Scientist: How does a binder grip a mostly helical surface that offers small side chains, backbone polar groups and an exposed tryptophan? This one belongs to a short-chain alcohol dehydrogenase from Pseudomonadota.

The target: MKVLVIGASRGIGLEFARQYLAEGAQVIATARDDEGLQRLKGLGAKALRLDVAQPASISGLAWLLDGEEIDIALYVAGVFPHGDALAPPTREAFDHAMHTNVLGAMQAIPQVAPLVEAVRGGGGRFAFISSAMAKIDGVDSSRGWVYRASKAALNMVVASAQHDYPKAILVALSPGWVQTDMGGPGAPLTTAQSVTAMRATLAGLKPEHKGAFLDHDGRRFGAW

The starting minibinder, 93 residues long: ELEEKLKKVIKEKGHSIENERQKSFAIELLEILESDDIEKGMDDLYDKYMSKFPKAKVVFLSYGVVIKDAKSEEEKIEIAANVFIFAKKRLKN

The predicted pose of the binder on its target:
């Protein structure tokens, strides 16, 4: 089994790499800096330098992965600019979040999705780490509203792009509230617990899940 | 001058131009970077050199958009190097 983890220098991405390697998978994982690359190499992953906020960097994925069949691809990269509806974000904070959380995924899809579709036996899986905060139904706060908007946009990217890659299963996947720099130490899930659940969810995906928005435990989110 | 910059970036990525078909591709790619319609140029480049490889088409279409959007010559050359290296494996015949 071959796994690609885009955005694996720390947190959920690094834990995906660790757990898939422990399971005996071949892992290709990306980081944007030398420290992240060294962590990935130390785990036994094939480490690739990639900055998802830079289109020129993403444009290298196709040749770096050429000849691969990717059973599971994961777009994990994301940022969480603070703020709420009491004041607008700066253009820089908005652009950085939209580039990292949305545009980077859009640029990665044509580079990676063909390799996921190439997997024999009905294609592979391409998961994009989203958030329950993307859900419109039941929203009770504007806290993190740039992030919320970006993850809702990511869900649309996944749902719509699925139609152009029908042999693969593309999903938006919420990790739950996780003890990371983004989620804080008070979050109910450890990184390990979340990644374990998400790996099980990915292993159990069926054609009916194409384009779906799922929680870490496999539960479908509603229409919004 | 652009050709020298492209060769330098290709070499930095661990590759090189190794035959006449690859050289022709690289020269035409550089001409496209300066053209009025980069997306059309990339479509034509795919048709001329890569039509035997239909699975590569979606990758080539995305390159046209990314090159067109580039903010600097340095960024365009970086993307062009990635285009060349992707194509290179398919240009040895």
């Amino acid at each position: 089994m071959k796994v690609l983890v885009i955005g694996a220098s720390r947190g959920i991405g690094l834990e995906f790499a660790r757990q898939y390697l422990a399971e005996g998978a071949q892992v290709i994982a990306t980081a944007r800096d030398d420290e992240g690359l060294q962590r990935l190499k130390g785990l036994g992953a094939k480490a690739l330098r990639l900055d998802v906020a830079q289109p020129a960097s993403i444009s290298g994925l196709a040749w770096l992965l050429d000849g691969e069949e990717i059973d599971i691809a994961l777009y994990v990269a994301g940022v969480f600019p603070h703020g709420d509806a009491l004041a607008p974000p700066t253009r820089e904070a908005f652009d950085h979040a939209m580039h990292t959380n949305v545009l980077g995924a859009m640029q990665a899809i044509p580079q990676v999705a063909p390799l996921v579709e190439a997997v024999r036996g009905g294609g592979g899986r391409f998961a994009f780490i989203s958030s329950a905060m993307a859900k419109i139904d039941g929203v009770d706060s504007s806290r993190g509203w740039v992030y919320r908007a970006s993850k809702a946009a990511l869900n649309m990217v996944v749902a719509s792009a699925q139609h152009d890659y029908p042999k693969a299963i593309l999903v938006a996947l919420s990790p739950g509230w996780v003890q990371t720099d983004m989620g804080g130490p008070g979050a109910p899930l450890t990184t390990a617990q979340s990644v374990t659940a998400m790996r099980a969810t990915l292993a159990g995906l069926k054609p009916e899940h194409k384009g779906a928005f799922l929680d870490h435990d496999g539960r479908r989110f509603g229409a919004w | 001058e652009l050709e020298e910059k492209l060769k330098k970036v290709i070499k930095e990525k661990g590759h090189s131009i190794e035959n006449e078909r690859q050289k022709s591709f690289a020269i035409e790619l550089l001409e496209i970077l300066e053209s009025d319609d980069i997306e059309k140029g990339m479509d034509d480049l795919y048709d001329k050199y890569m039509s035997k490889f239909p699975k590569a088409k979606v990758v080539f279409l995305s390159y046209g958009v990314v090159i067109k959007d580039a903010k600097s010559e340095e960024e365009k050359i970086e993307i062009a190097a990635n285009v060349f290296i992707f194509a290179k494996k398919r240009l040895k015949n």

Colleague: It relies mainly on helices 4 and 5. Binder K13, H15, N82, I85 and F86 gather around that tryptophan, target W63, while binder R90 forms a salt bridge with target D66. All structures and binding effects here are a model's predictions, presumably reasonable but unmeasured.

Scientist: The first mutant pairs K7E in helix 1, off the interface, with V59T in helix 4, where valine rests on target A62. What does that do to predicted affinity?

Colleague: Raises it, making this the incumbent, the design to build on. T59 hydrogen-bonds to the backbone of target P110 and touches target Q111. Binder V58 and Y63 gain contacts, while S62 and V66 lose some. The new hydroxyl plausibly helps, but its effect cannot be separated from K7E.

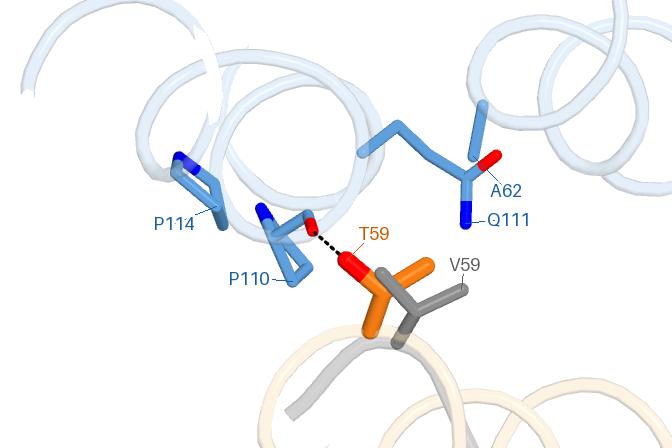
V59T near target A62, P110, Q111 and P114, with the old side chain gray, the new one orange and target residues blue. Throughout, dashed lines are the polar contacts of just the one model drawn; the text follows the consensus of the predictions, so the two can differ.

Scientist: Binder K13 in helix 1 and I85 in helix 5 touch target W63, while binder I79, also in helix 5, meets target A56. True or false: K13Y, I79L and I85L together strengthen predicted binding.

Colleague: False; it gets far weaker, and the model cannot place the binder reliably. Leucine is about as hydrophobic as isoleucine, so shape may matter, though the tyrosine could equally be responsible.

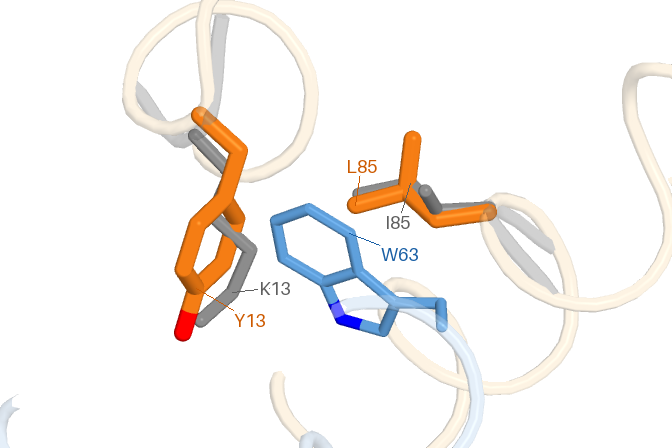
K13Y and I85L around target W63, overlaid on the earlier design's pose.

Scientist: Binder Y63 in helix 4 lies against target S59 and hydrogen-bonds to its backbone. Which direction does computed affinity move with Y63N?

Colleague: Essentially nowhere, so the incumbent stays. Asparagine only grazes target S59, A62 and Q111. Shifts elsewhere may compensate, including a restored hydrogen bond from binder S62 to target Q111.

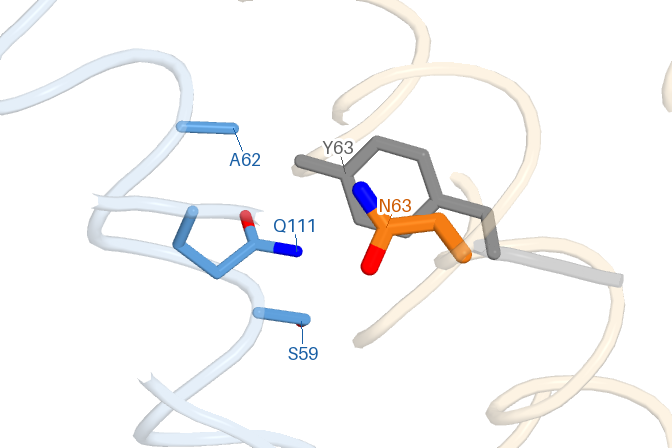
Y63N beside target S59, A62 and Q111.

Scientist: T59F replaces the threonine that bonds to target P110's backbone. What does it do to modelled affinity?

Colleague: Lowers it. The ring reaches target A62, P110, Q111 and P114, but the hydrogen bond goes, and binder Y63 loses target S59. Extra bulk apparently fails to repay those losses.

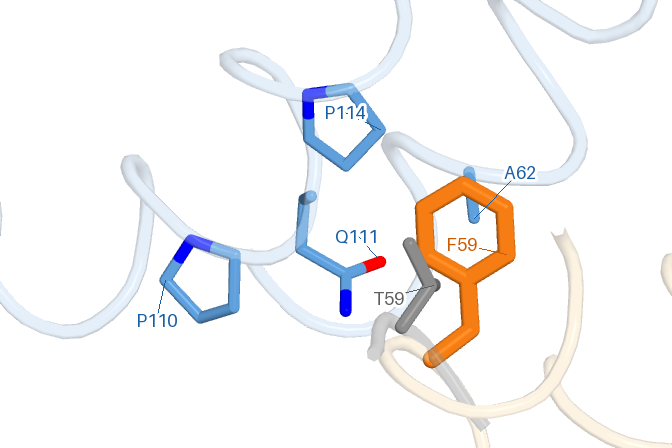
T59F among target A62, P110, Q111 and P114.

Scientist: True or false: I79T, at the contact with target A56, improves predicted binding.

Colleague: False; it weakens greatly, with no dependable bound arrangement. Threonine keeps isoleucine's branching but is shorter and polar, so it probably covers the alanine's methyl group poorly.

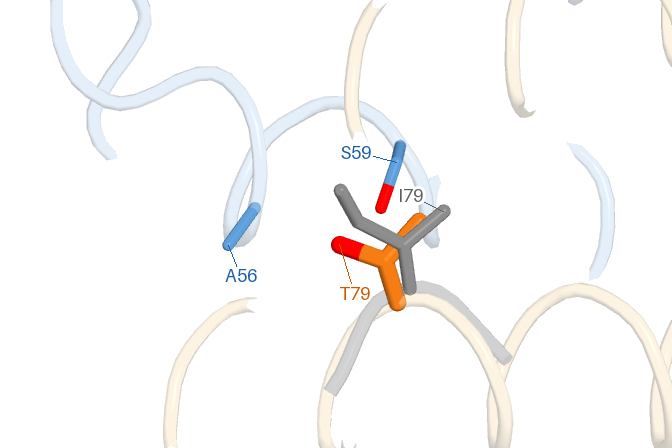
I79T near target A56 and S59.

Scientist: Binder F86 in helix 5 covers target A62 and W63. Which way does expected affinity go with F86M?

Colleague: Steeply downward, and the binder's placement becomes uncertain. Flexible methionine may be a poor substitute for a flat, rigid ring beside tryptophan.

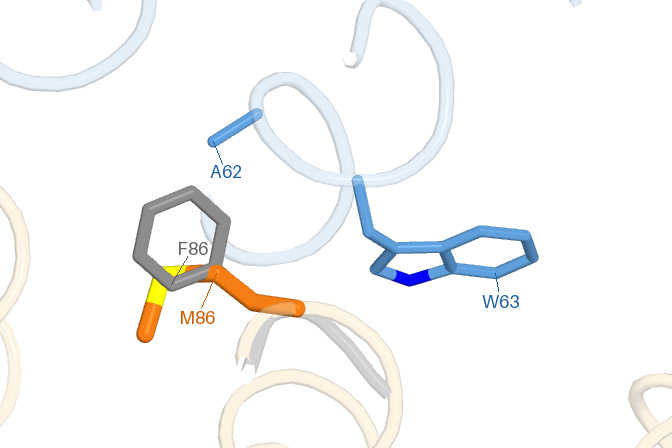
F86M with target A62 and W63, overlaid on the earlier design's pose.

Scientist: H15, in a binder loop, leans on target W63. What does H15W do to predicted affinity?

Colleague: Lowers it sharply. The new ring still meets W63; binder V58 loses target Y165, and binder V66 gains target P55. These contacts don't explain so large a drop.

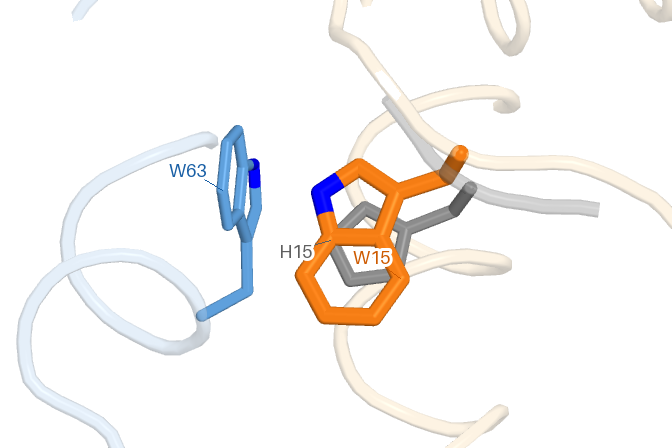
H15W beside target W63.

Scientist: Binder V66 in helix 4 only brushes target P55 and S59. True or false: V66A strengthens modelled binding.

Colleague: False; it becomes much weaker. Alanine makes no lasting contact, binder T59 loses target P110 and Q111, and binder V58 loses target Y165. Valine may help position the whole helix.

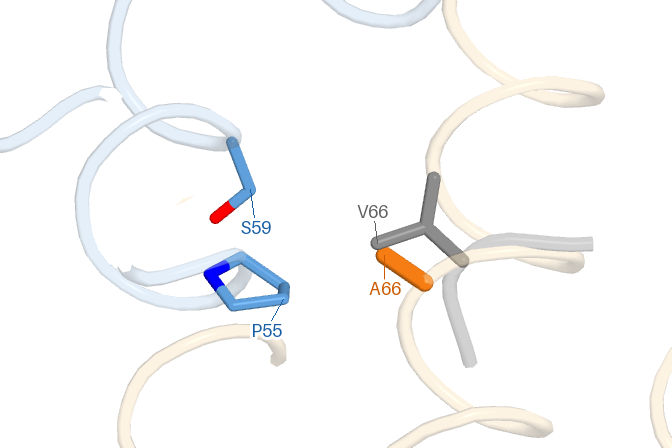
V66A near target P55 and S59.

Scientist: Binder V58 in helix 4 sits against target P110, P114 and Y165. Which direction does predicted affinity move with V58K?

Colleague: Upward, so V58K joins K7E and V59T in the incumbent. Lysine keeps the Y165 contact and hydrogen-bonds to the backbone of target D164, while binder V66 regains target P55. Lysine's long chain likely supplies nonpolar packing while carrying its amine to a carbonyl.

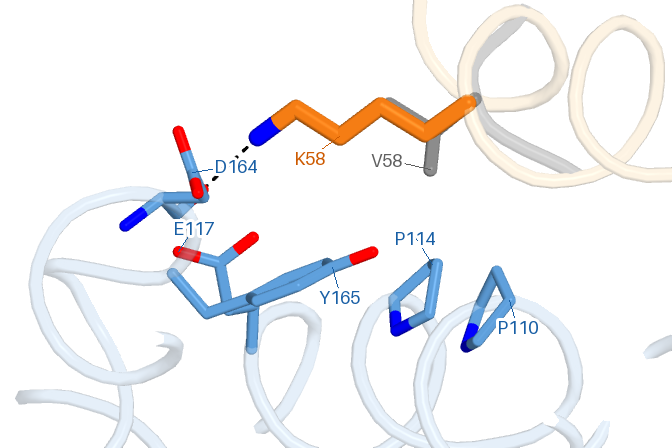
V58K among target P110, P114, E117, D164 and Y165.

Scientist: Binder K13 touches target W63, binder Y63 now bonds to target S59 and Q111, and binder F86 meets target A62. What do K13R, Y63D and F86I together do to computed affinity?

Colleague: Lower it greatly, leaving no trustworthy complex. Losing the F86 ring is a suspect, given F86M, but aspartate may also be costly to bury.

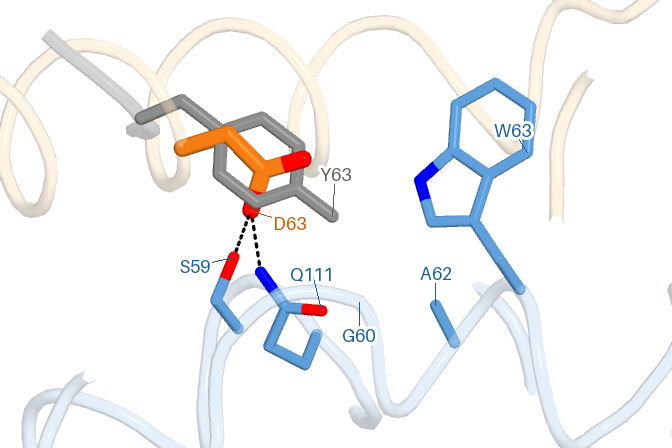
Y63D near target S59, G60, A62, W63 and Q111.

Scientist: Binder N82 in helix 5 hydrogen-bonds to target S59, W63 and the backbone of A56, the alanine that binder I79 touches. True or false: I79F with N82L strengthens predicted binding.

Colleague: False; it is far weaker, with no convincing placement. Leucine's side chain cannot make those bonds, and phenylalanine may crowd the alanine. Either could account for it.

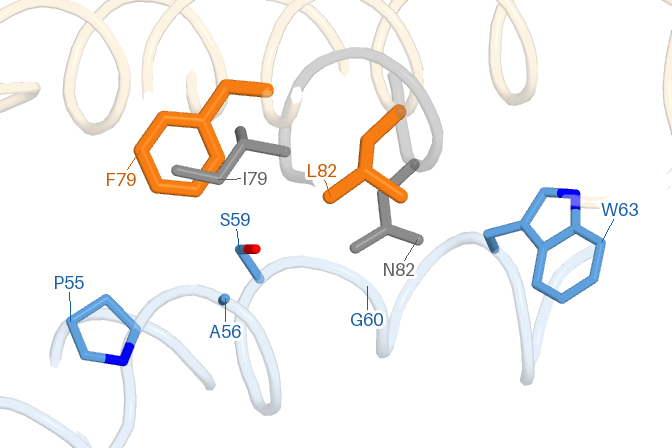
N82L and I79F facing target P55, A56, S59, G60 and W63.

Scientist: Consider K58L, Y63N and E78Y. The lysine holds target D164 and Y165, the existing tyrosine holds target S59 and Q111, and the helix 5 glutamate touches target A56. Where does modelled affinity go?

Colleague: Far downward, and the bound geometry is unresolved. Y63N alone is neutral in the earlier incumbent, which casts some suspicion on the lost lysine bond or the added bulk at binder position 78.

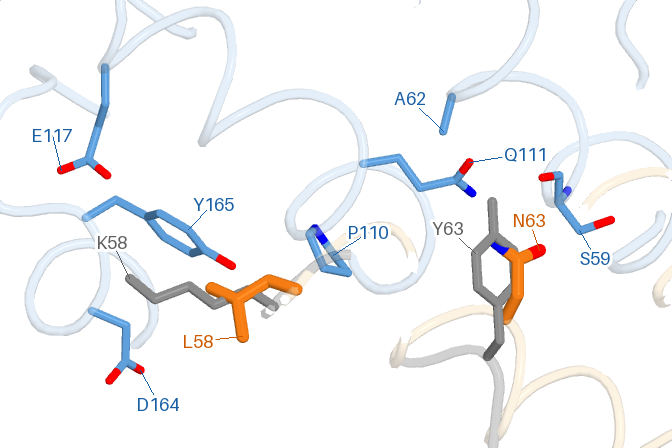
K58L and Y63N with target S59, Q111, D164, Y165 and neighbours.

Scientist: T59K, Y63H and N82I replace residues that hydrogen-bond to the target backbone at P110, S59 and A56, respectively. What do they do to expected affinity?

Colleague: Cut it severely. No reliable complex emerges, so disruption of those bonds is only a plausible reason, with no single replacement to blame.

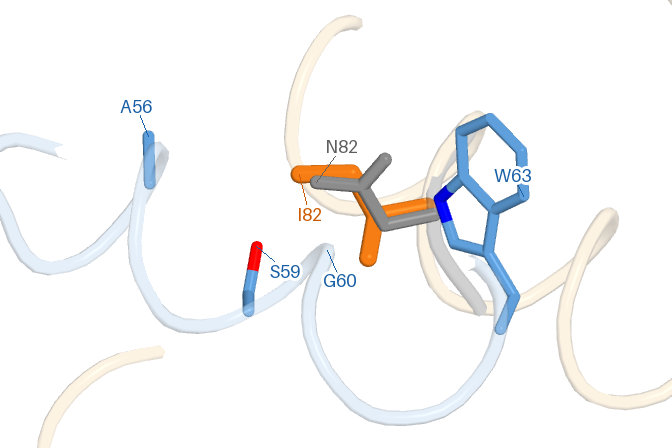
N82I with target A56, S59, G60 and W63, overlaid on the earlier design's pose.

Scientist: Y63E, I85R and R90M alter the contact with target S59 and Q111, the packing against target W63, and helix 5's salt bridge to target D66. True or false: predicted binding improves.

Colleague: False; it falls a long way. Glutamate still touches target S59 and bonds to Q111, and arginine meets target W63, adding a backbone hydrogen bond. But the salt bridge and the bond to S59's backbone vanish. Target W63 also loses binder K13 and its bond with binder N82, and binder E78 leaves target A56. Together these losses probably outweigh the gain.

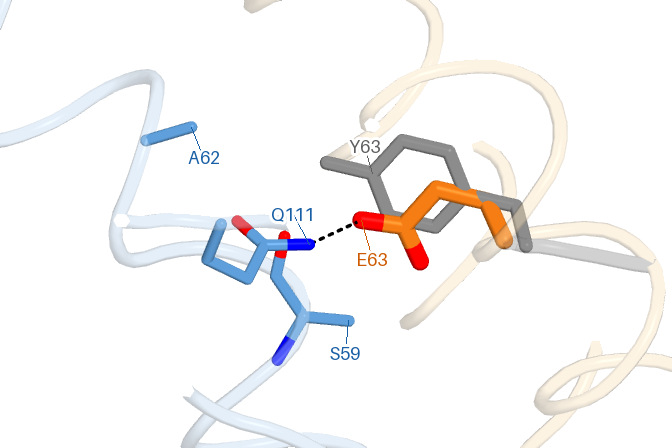
Y63E beside target S59, A62 and Q111.

Scientist: Binder K13 and I85 flank target W63, while K55 in helix 4 skims target P114. Which direction does computed affinity move with K13F, K55R and I85V?

Colleague: Sharply downward, without a credible placement. Packing around the tryptophan may be disturbed, although the replacements aren't separated.

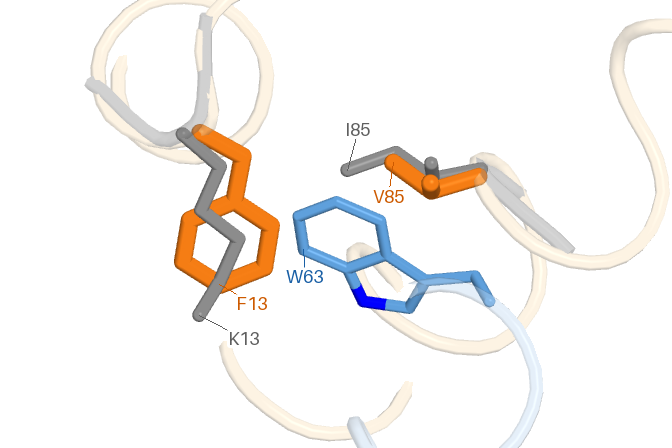
K13F and I85V around target W63, overlaid on the earlier design's pose.

Scientist: K58R, T59P and N82F change the partners of the target backbone at D164, P110 and A56. What happens to predicted affinity?

Colleague: It drops greatly, and the model settles on no clear complex. Proline may distort helix 4, while phenylalanine puts a large ring where an amide makes hydrogen bonds. Arginine's own effect is unknown.

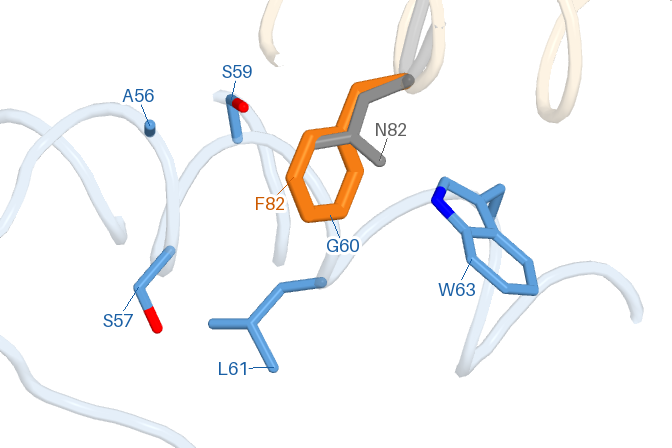
N82F amid target A56, S59, G60, W63 and neighbours, overlaid on the earlier design's pose.

Scientist: The binder's own M42, A56 and V83, in helices 3, 4 and 5, have no persistent target contact. True or false: M42I, A56Q and V83L strengthen modelled binding.

Colleague: True, it improves, and this mutant becomes the incumbent. None of the new residues steadily touches the target, and packing actually lapses between binder Y63 and target Q111, and between binder V66 and target P55. The contacts don't explain the gain; better support for the binder's fold is one possibility.

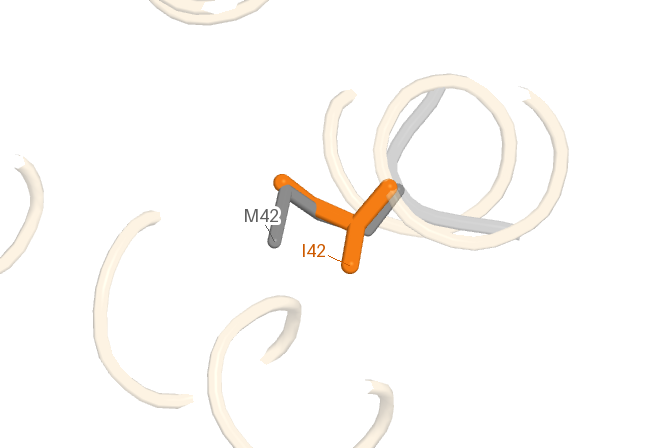
M42I in the binder, with no target residue close enough to draw.

Scientist: Which design comes out best overall?

Colleague: That incumbent, carrying K7E, M42I, A56Q, V58K, V59T and V83L. It is predicted to bind far better than the start, with a confidently modelled interface.

Its sequence: ELEEKLEKVIKEKGHSIENERQKSFAIELLEILESDDIEKGIDDLYDKYMSKFPKQKKTFLSYGVVIKDAKSEEEKIEIAANLFIFAKKRLKN

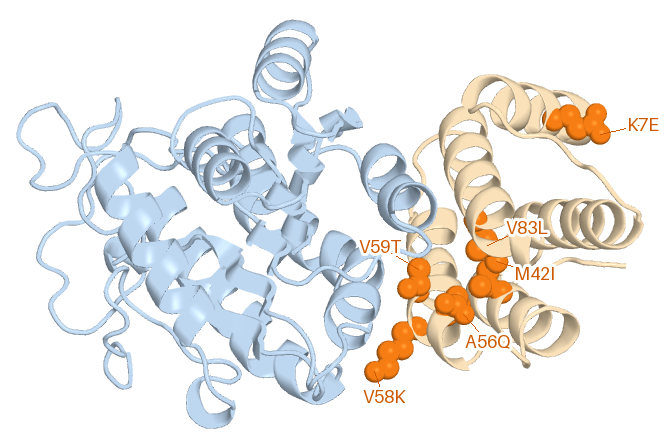
The final complex, with the target pale blue, the binder pale orange and side chains that differ from the start as orange spheres.

Scientist: So what does this target want from a binder?

Colleague: The predictions favor close packing around target W63, combined with hydrogen bonds to exposed target backbone. On helix 4, that means lysine at binder position 58, reaching target D164 and Y165, and a small hydroxyl-bearing threonine at 59, facing target P110. Binder position 63 tolerates asparagine as well as tyrosine, at least in one background.

On helix 5, they favor hydrophobic I79 against target A56 and aromatic F86 against target A62 and W63. They also support keeping the binder's N82 amide, I85, K13 and positively charged R90, though that evidence comes only from combined replacements.

They disfavor large aromatics at binder positions 15 and 59, threonine at 79 and methionine at 86. Residues outside the interface deserve attention too, and a light contact is no reason to trim a side chain: binder position 66 fares far better as valine than as alanine.